Q: What chemical problem does this site pose for an antibody Fv? The target is an AlpA family phage regulatory protein from Rothia, and the surface in question mixes greasy side chains, bare glycines, exposed backbone and a positively charged arginine.

A: The binder has to do several jobs at once: cover the greasy patch, lie close against the glycines, satisfy the backbone's polar groups and answer the arginine's charge. Structures and outcomes here are all computed: a structure prediction model's interface score ranks each change, and no laboratory measurement stands behind it. Whether any of these designs really binds is unknown.

Q: These are the sequences, numbered sequentially along each chain rather than by an antibody scheme.
Target: MAKTIIVSTIELATFLGLTKQGLYKRGELPPADFISVGGRECWLPDTAEAWDATYRQKHGAGRPATKN
Starting design, heavy chain (H:) and light chain (L:): VH: QVQLLESGGKLVKPGGSLRLSCAASGFSIDDGWMIWIRQAPGKGLEWISYINAEVDLIIYADSLMGRFTISRDNAKNSLYLQMNSLRTEDTAVYYCARTKNFINSRTGRKEKVEHWGQGTLVTVSS VL: DIVMTQSPLSLPVTPGEPASISCRSSQSLLDDNGNTFLEWYLQKPGQSPQLLIYLVSKRASGVPDRFSGSGSGTDFTLKISRVEAEDAGVYYCMQTLDERLTFGGGTKVEIK

Backbone model:
Amino acid sequence: MAKTIIVSTIELATFLGLTKQGLYKRGELPPADFISVGGRECWLPDTAEAWDATYRQKHGAGRPATKN
Amino acid sequence: QVQLLESGGKLVKPGGSLRLSCAASGFSIDDGWMIWIRQAPGKGLEWISYINAEVDLIIYADSLMGRFTISRDNAKNSLYLQMNSLRTEDTAVYYCARTKNFINSRTGRKEKVEHWGQGTLVTVSS
Amino acid sequence: DIVMTQSPLSLPVTPGEPASISCRSSQSLLDDNGNTFLEWYLQKPGQSPQLLIYLVSKRASGVPDRFSGSGSGTDFTLKISRVEAEDAGVYYCMQTLDERLTFGGGTKVEIK
């Protein structure tokens, strides 16, 4: 299987298990990892996952600290 | 000043191999996309392959059927095209190009810069 | 692959007159973020191709404003408001939506 590259906000939302509206409710999207040959903003899966993890950590208000 | 200079084009027999080079100056080949495009005599443009070093992404046109390999050498700031199992229909001028799309930090607008070499002629004939 | 079809194949033009070149794609070039990935190139006689227009209508640096691009979806047009002798050459459209790039067949503009 070829390397996965996320080339749209719909693909980014789908990768993270979100709707497009749910993605935009988070505010500013992660910075693109690169710009495609044609000019499309692209993300690698690791960037999407790290951004999602950071968002969930910040917005897990009210839970006890259980982090390592 | 940006320059791209292709070399290595020559007459080869069908079934032969040939390696083309593209020497870049005035920018790093890691900055943006490096592209091979060819043009058969009297014909239109045909994209062959491109590479981006930042994400190690290489894409080829399906028509090449795995006969060509794109590569780069950062120390020499150079792009290469290894062509194997050459056919008469591979006869063409081969161009090296560089493209970069970015968002201008001063204006916020999407911008594109692109440069082409002069081309090098490959002739595949008996 | 996305097929790009240009018309006309050849376009003789009197200096000072307008020129119009059509390009049609086999599928929409619009992405889900609202950008359309269509470009125009000029190859002057004996020269390498040069980028004229990207994103349908944006002129590349140094391209005169007599060149304008328009269109949407699958139908695109390049216009030259007043053709000059230096505009002679072959014009190509090209799509960059897909990872595999494809060019139109070209339109040869000749100055009469």
Trial 1 puts threonine in place of L:Asn33, in the first light-chain loop, and leucine in place of L:Glu99, in the third. What happens?

A: The pair is predicted to bind better, so both edits join the baseline. L:Asn33 gives up a hydrogen bond to target Thr9, and L:Thr33 makes no steady contact. L:Glu99 touches nothing steadily, whereas L:Leu99 packs against target Ile5 and Val7. A likely reason is that a greasy side chain suits those neighbors better than a charged one, though the edits are not separated.

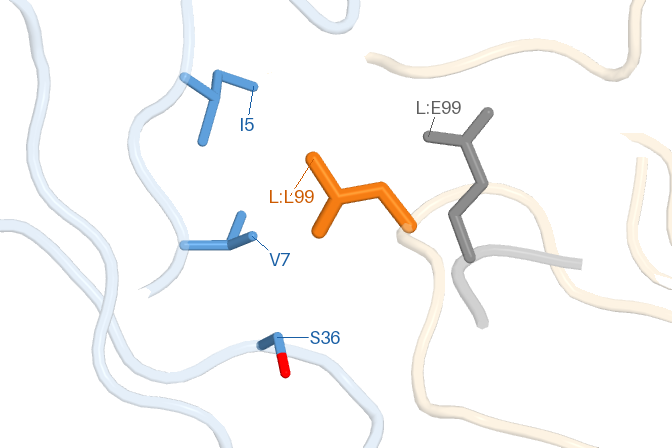
Leucine in place of L:Glu99, with the old side chain gray, the new one orange and target residues Ile5, Val7 and Ser36 blue. Throughout, dashed lines are the polar contacts of just the one model drawn; the discussion ignores those that don't recur across predictions.

Q: Trial 2 places arginine in place of H:Lys110, in the third heavy-chain loop, and lysine in place of L:Asn35, in the first light-chain loop. Does the added bulk and charge matter?

A: This version is predicted to bind far worse, and the baseline stays. The contacts don't explain why: H:Lys110 only grazes target Gly39, L:Asn35 has no steady contact, and the model finds no trustworthy placement for the variant.

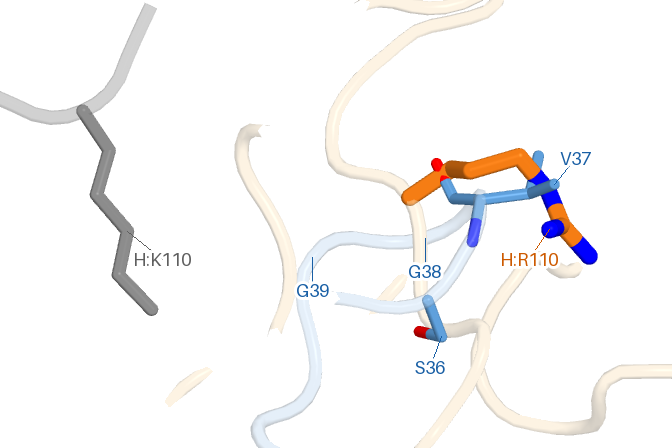
Arginine in place of H:Lys110, laid onto the earlier design's pose, near target Ser36, Val37, Gly38 and Gly39.

Q: Trial 3 has four edits: leucine in place of H:Val55, asparagine in place of H:Leu57, asparagine in place of L:Asp32 and tryptophan in place of L:Phe37. How does it fare?

A: Far worse, by prediction, with no reliable pose; nothing carries forward. In the baseline, H:Val55 and H:Leu57 cover target Phe34, and H:Leu57 also reaches Ile5. L:Asp32 hydrogen-bonds to Thr9 and to the backbone of Thr9 and Ile10, while L:Phe37 lies against Gly38, Gly39 and Arg40. Polar H:Asn57 probably suits its greasy neighbors poorly, but the blame can't be divided.

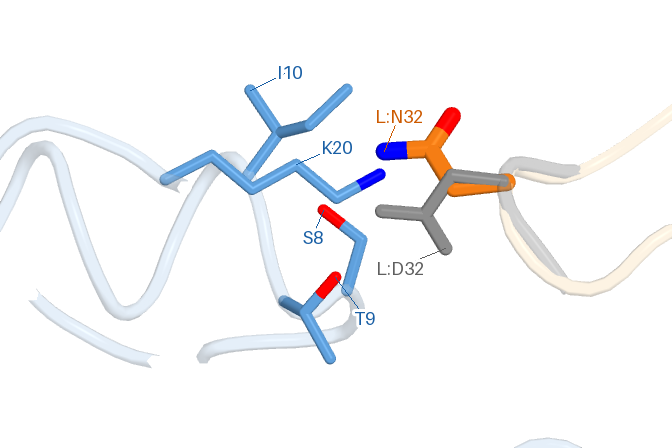
Asparagine in place of L:Asp32, laid onto the earlier design's pose, near target Ser8, Thr9, Ile10 and Lys20.

Q: Trial 4 combines lysine in place of H:Val55, leucine in place of H:Ile59, glutamate in place of L:Asp32 and arginine in place of L:Leu99. Can new charges pay their way?

A: The set is predicted to bind worse, so the baseline holds. L:Glu32 gains a salt bridge with target Arg40 but loses the hydrogen bonds to Thr9 and Ile10. L:Arg99 pairs with target Glu11 yet leaves Ile5, and H:Lys55 drops Phe34. H:Ile59 has no steady contact before or after. The new charge pairs perhaps don't repay the lost packing and hydrogen bonds.

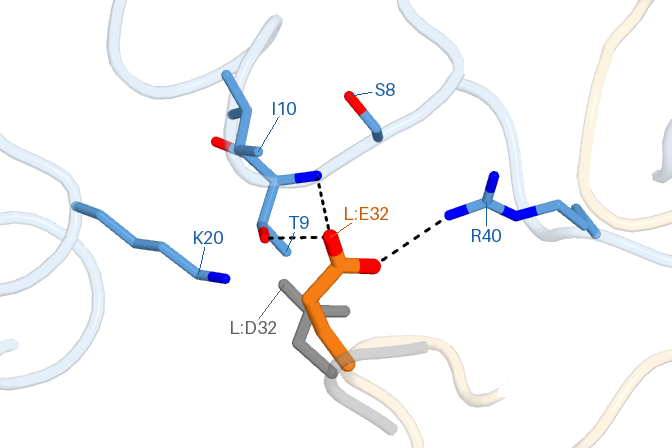
Glutamate in place of L:Asp32, with the old binder laid onto the new pose, near target Ser8, Thr9, Ile10, Lys20 and Arg40.

Q: Trial 5 makes two small edits: phenylalanine in place of H:Tyr50, in the second heavy-chain loop, and glutamate in place of L:Asp31, in the first light-chain loop. What do they do?

A: Small as they look, together they are predicted to bind far worse, and neither is kept. H:Tyr50 packs on target Val37, and L:Asp31 forms a salt bridge with Arg40. Glutamate keeps the charge but is longer, which may disturb that pairing; without a dependable pose, this remains a guess.

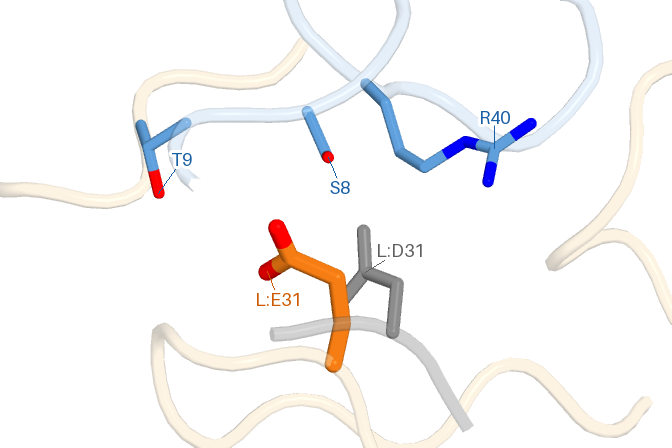
Glutamate in place of L:Asp31, near target Ser8, Thr9 and Arg40.

Q: Trial 6 brings tyrosine in place of H:Trp33, leucine in place of H:Asn52, proline in place of H:Ser105 and phenylalanine in place of L:Leu97. What is the outcome?

A: The combination is predicted to bind better, and all four edits enter the baseline. H:Tyr33 keeps the hydrogen bond to the backbone of target Ile35 and the packing on Ser36 and Val37, trading Phe34 for Ile35. H:Leu52 now covers Phe34, where H:Asn52 had no steady contact. L:Phe97 keeps its backbone hydrogen bond to Arg40 and its packing there; H:Pro105 touches nothing steadily. The new greasy contact at Phe34 is a plausible contributor, not a proven one.

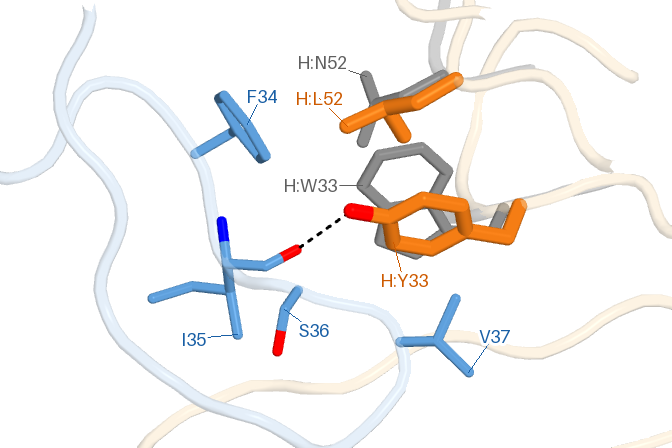
Tyrosine in place of H:Trp33 and leucine in place of H:Asn52, near target Phe34, Ile35, Ser36 and Val37.

Q: Trial 7 sets phenylalanine in place of H:Tyr33, glutamate in place of L:Asp32, valine in place of L:Phe37 and proline in place of L:Phe97. How does the interface respond?

A: It shifts, and the variant is predicted to bind far worse; the baseline is unchanged. H:Phe33 regains Phe34 but loses the hydrogen bond to Ile35. L:Glu32 loses its hydrogen bonds to the backbone of Thr9 and Ile10, L:Val37 reaches only Gly38, and L:Pro97 no longer packs on Arg40. Smaller side chains probably leave the glycine and arginine surface less covered.

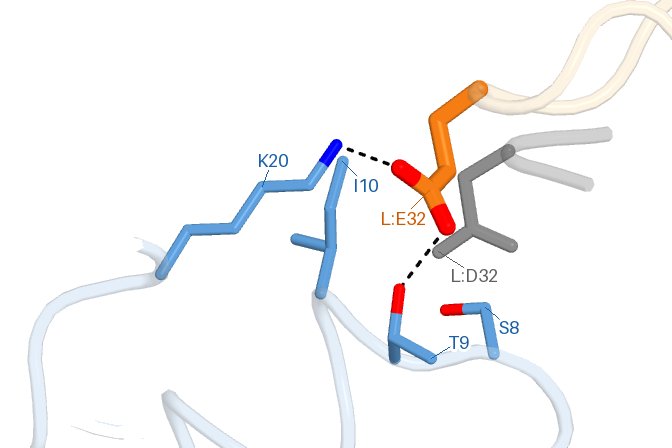
Glutamate in place of L:Asp32, near target Ser8, Thr9, Ile10 and Lys20.

Q: Trial 8 tries asparagine in place of H:Val55, tyrosine in place of both L:Phe37 and L:Phe97, and proline in place of L:Arg100. Where does that lead?

A: To a variant predicted to bind far worse, with no pose to trust, so the baseline remains. H:Val55 packs on target Phe34, where polar asparagine is probably a poorer partner. L:Arg100 has no steady contact to lose, and the four effects can't be told apart.

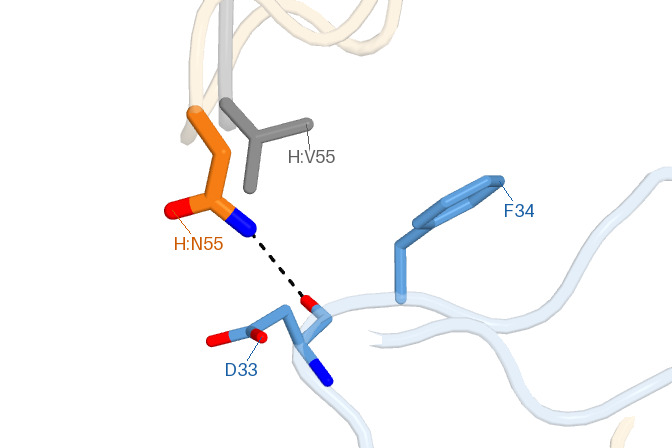
Asparagine in place of H:Val55, near target Asp33 and Phe34.

Q: Trial 9 puts leucine in place of H:Tyr33, valine in place of H:Tyr50, threonine in place of H:Asn101 and aspartate in place of L:Phe97. Does a second acid near Arg40 help?

A: Not in this company: the set is predicted to bind worse and is dropped. L:Asp97 does gain a salt bridge with target Arg40. But H:Leu33 loses the hydrogen bond to Ile35, H:Thr101 loses those to the backbone of Ser36 and Val37, and H:Val50 only just meets Val37. The lost hydrogen bonds may outweigh the added charge pair.

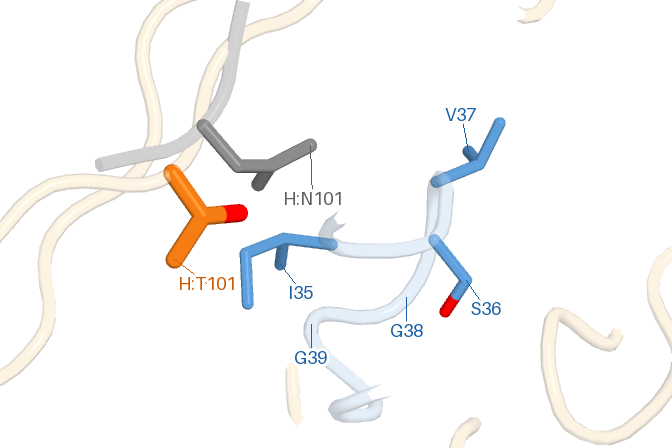
Threonine in place of H:Asn101, near target Ile35, Ser36, Val37, Gly38 and Gly39.

Q: Trial 10 uses valine in place of H:Leu52, asparagine in place of L:Asp31, valine in place of L:Phe97 and serine in place of L:Leu101. What follows?

A: Binding is predicted to be far worse, again without a believable pose, and the baseline stands. Asparagine has no negative charge to pair with target Arg40, a likely cost. L:Leu101, which packs on Val37, also gives way to a small polar residue, so the cause stays shared.

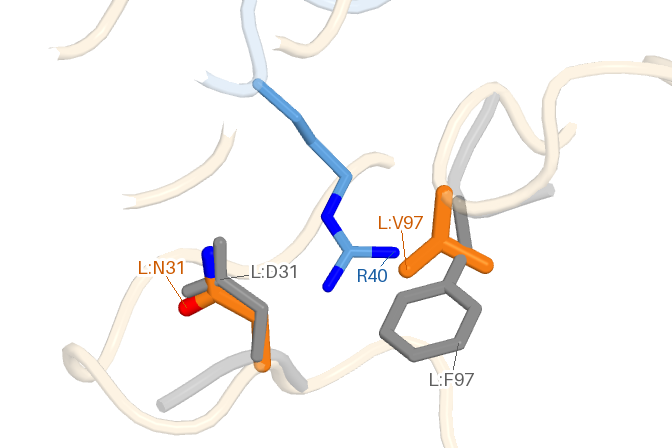
Valine in place of L:Phe97 and asparagine in place of L:Asp31, laid onto the earlier design's pose, near target Arg40.

Q: Trial 11 pairs methionine in place of H:Asp30, in the first heavy-chain loop, with tyrosine in place of L:Phe37. What changes?

A: Almost nothing: it is predicted to bind about as well, and the baseline is retained. H:30 has no steady contact either way, and L:Tyr37 still packs on target Gly38, Gly39 and Arg40, presumably because it keeps the aromatic ring.

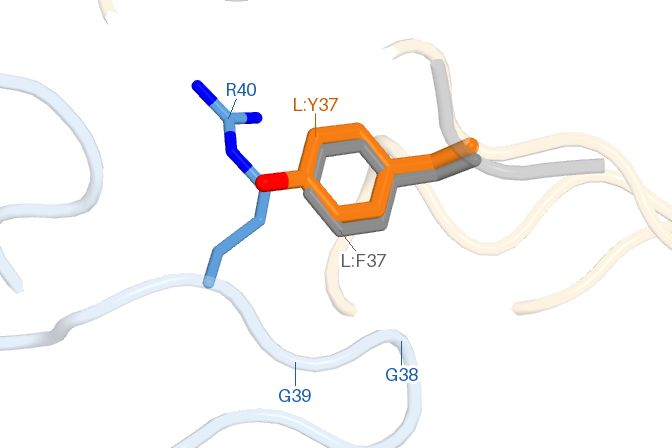
Tyrosine in place of L:Phe37, near target Gly38, Gly39 and Arg40.

Q: Trial 12 keeps that tyrosine in place of L:Phe37 but joins it to glutamine in place of H:Glu114, in the third heavy-chain loop. Is the result different?

A: No real difference is predicted in binding, and the baseline stays put. H:114 lacks a steady contact before and after, and L:Tyr37 repeats the phenylalanine's packing. H:Leu57 loses target Ile5 and L:Asp31 loses its packing on Arg40, without a visible penalty.

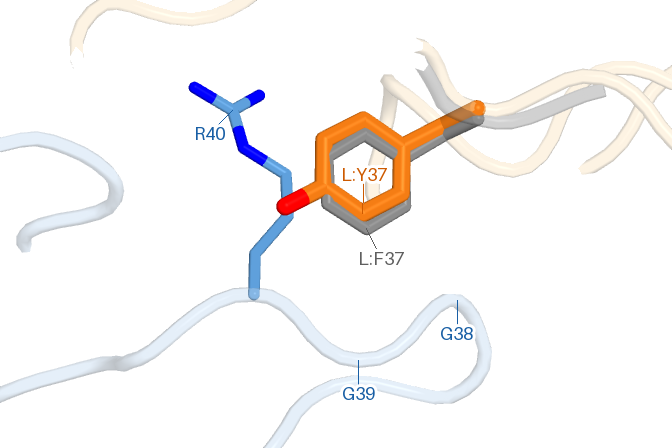
Tyrosine in place of L:Phe37, here alongside the H:Glu114 edit, near target Gly38, Gly39 and Arg40.

Q: Trial 13 introduces valine in place of H:Leu52, lysine in place of H:Leu57, lysine in place of H:Thr99 and tyrosine in place of L:Asp32. How do these behave?

A: Together they are predicted to bind worse, leaving the baseline as it is. H:Val52 still packs on target Phe34, and H:Lys99 packs on Val37. H:Lys57, however, leaves Ile5 and Phe34 for Leu44, and L:Tyr32 moves to Tyr24, losing every hydrogen bond to Thr9 and Ile10. That loss of polar contacts is a reasonable suspect.

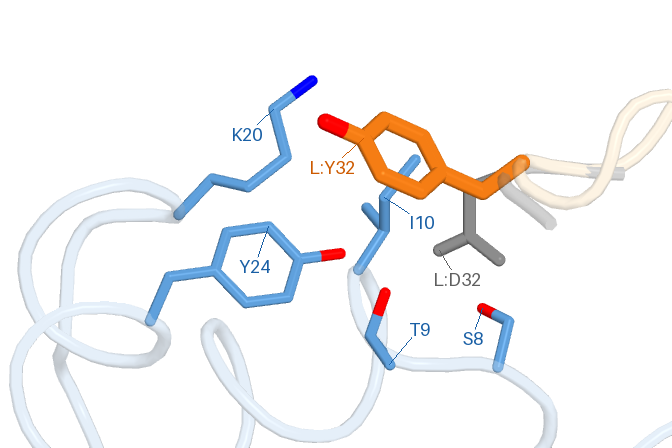
Tyrosine in place of L:Asp32, near target Ser8, Thr9, Ile10, Lys20 and Tyr24.

Q: Trial 14 restores asparagine in place of L:Thr33 and again has tyrosine in place of L:Phe37. Does the original asparagine matter here?

A: It makes little odds: predicted binding is about the same, and the baseline is kept. L:Asn33 merely brushes target Thr9 without recovering its earlier hydrogen bond, which may be why it adds so little. L:Tyr37 holds the same three contacts as phenylalanine.

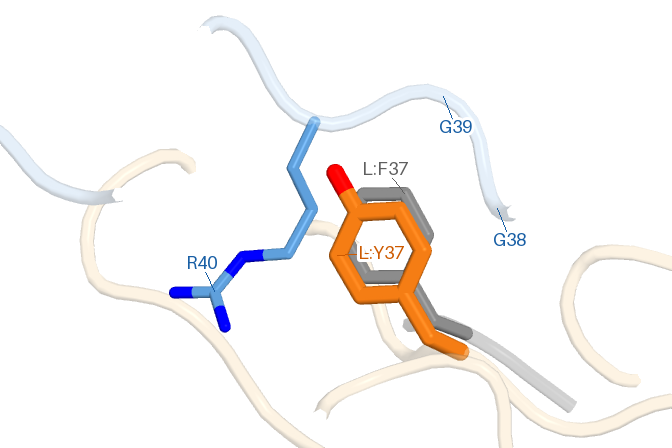
Tyrosine in place of L:Phe37, here alongside the L:Thr33 edit, near target Gly38, Gly39 and Arg40.

Q: Trial 15 combines aspartate in place of H:Lys112, alanine in place of L:Asp31, tyrosine in place of L:Leu55 and isoleucine in place of L:Leu99. What is the verdict?

A: The group is predicted to bind worse, and none of it is adopted. L:Ala31 loses the salt bridge with target Arg40, and H:Asp112 loses the hydrogen bond to the backbone of Val37. L:Ile99 keeps Ile5 but not Val7. L:Tyr55 gains a hydrogen bond to the backbone of Gly38, probably too little to offset the lost charge pair.

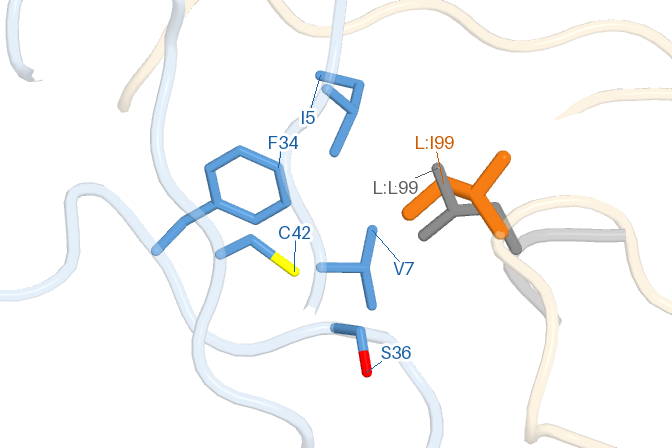
Isoleucine in place of L:Leu99, near target Ile5, Val7, Phe34, Ser36 and Cys42.

Q: Which design is best overall?

A: The one from trial 6, which also carries the two edits from trial 1. It is predicted to bind far better than the start, though its modelled interface is only moderately confident.
Best design: VH: QVQLLESGGKLVKPGGSLRLSCAASGFSIDDGYMIWIRQAPGKGLEWISYILAEVDLIIYADSLMGRFTISRDNAKNSLYLQMNSLRTEDTAVYYCARTKNFINPRTGRKEKVEHWGQGTLVTVSS VL: DIVMTQSPLSLPVTPGEPASISCRSSQSLLDDTGNTFLEWYLQKPGQSPQLLIYLVSKRASGVPDRFSGSGSGTDFTLKISRVEAEDAGVYYCMQTFDLRLTFGGGTKVEIK

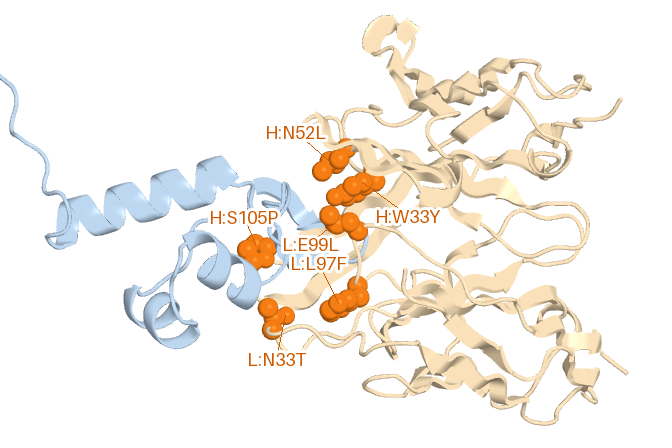
The whole final complex, with the target pale blue, the binder pale orange and the side chains that differ from the start shown as orange spheres.

Q: So what does this target want from a binder?

A: Around target Ile5, Val7 and Phe34, the predictions favor greasy side chains: leucine at H:52, H:57 and L:99, and valine at H:55. Polar or charged replacements at H:55, H:57 and L:99 appear only in losing sets after leucine enters L:99. Along the strand, they favor tyrosine at H:33 and H:50, asparagine at H:101 and lysine at H:112, which join packing to backbone hydrogen bonds, except H:Tyr50, which only packs.

For Arg40, keep aspartate at L:31; glutamate, asparagine and alanine all sit in losing sets. Keep aspartate at L:32 too, for its hydrogen bonds to Thr9 and Ile10. At L:37, against the glycines and Arg40, use phenylalanine or tyrosine, which come out level in three trials. Phenylalanine at L:97 and leucine at L:101 complete the light chain's share.

Avoid trading established packing or hydrogen bonds for a new charge pair. Because most edits are tried in groups, these are preferences within the predictions, not proven rules for single residues.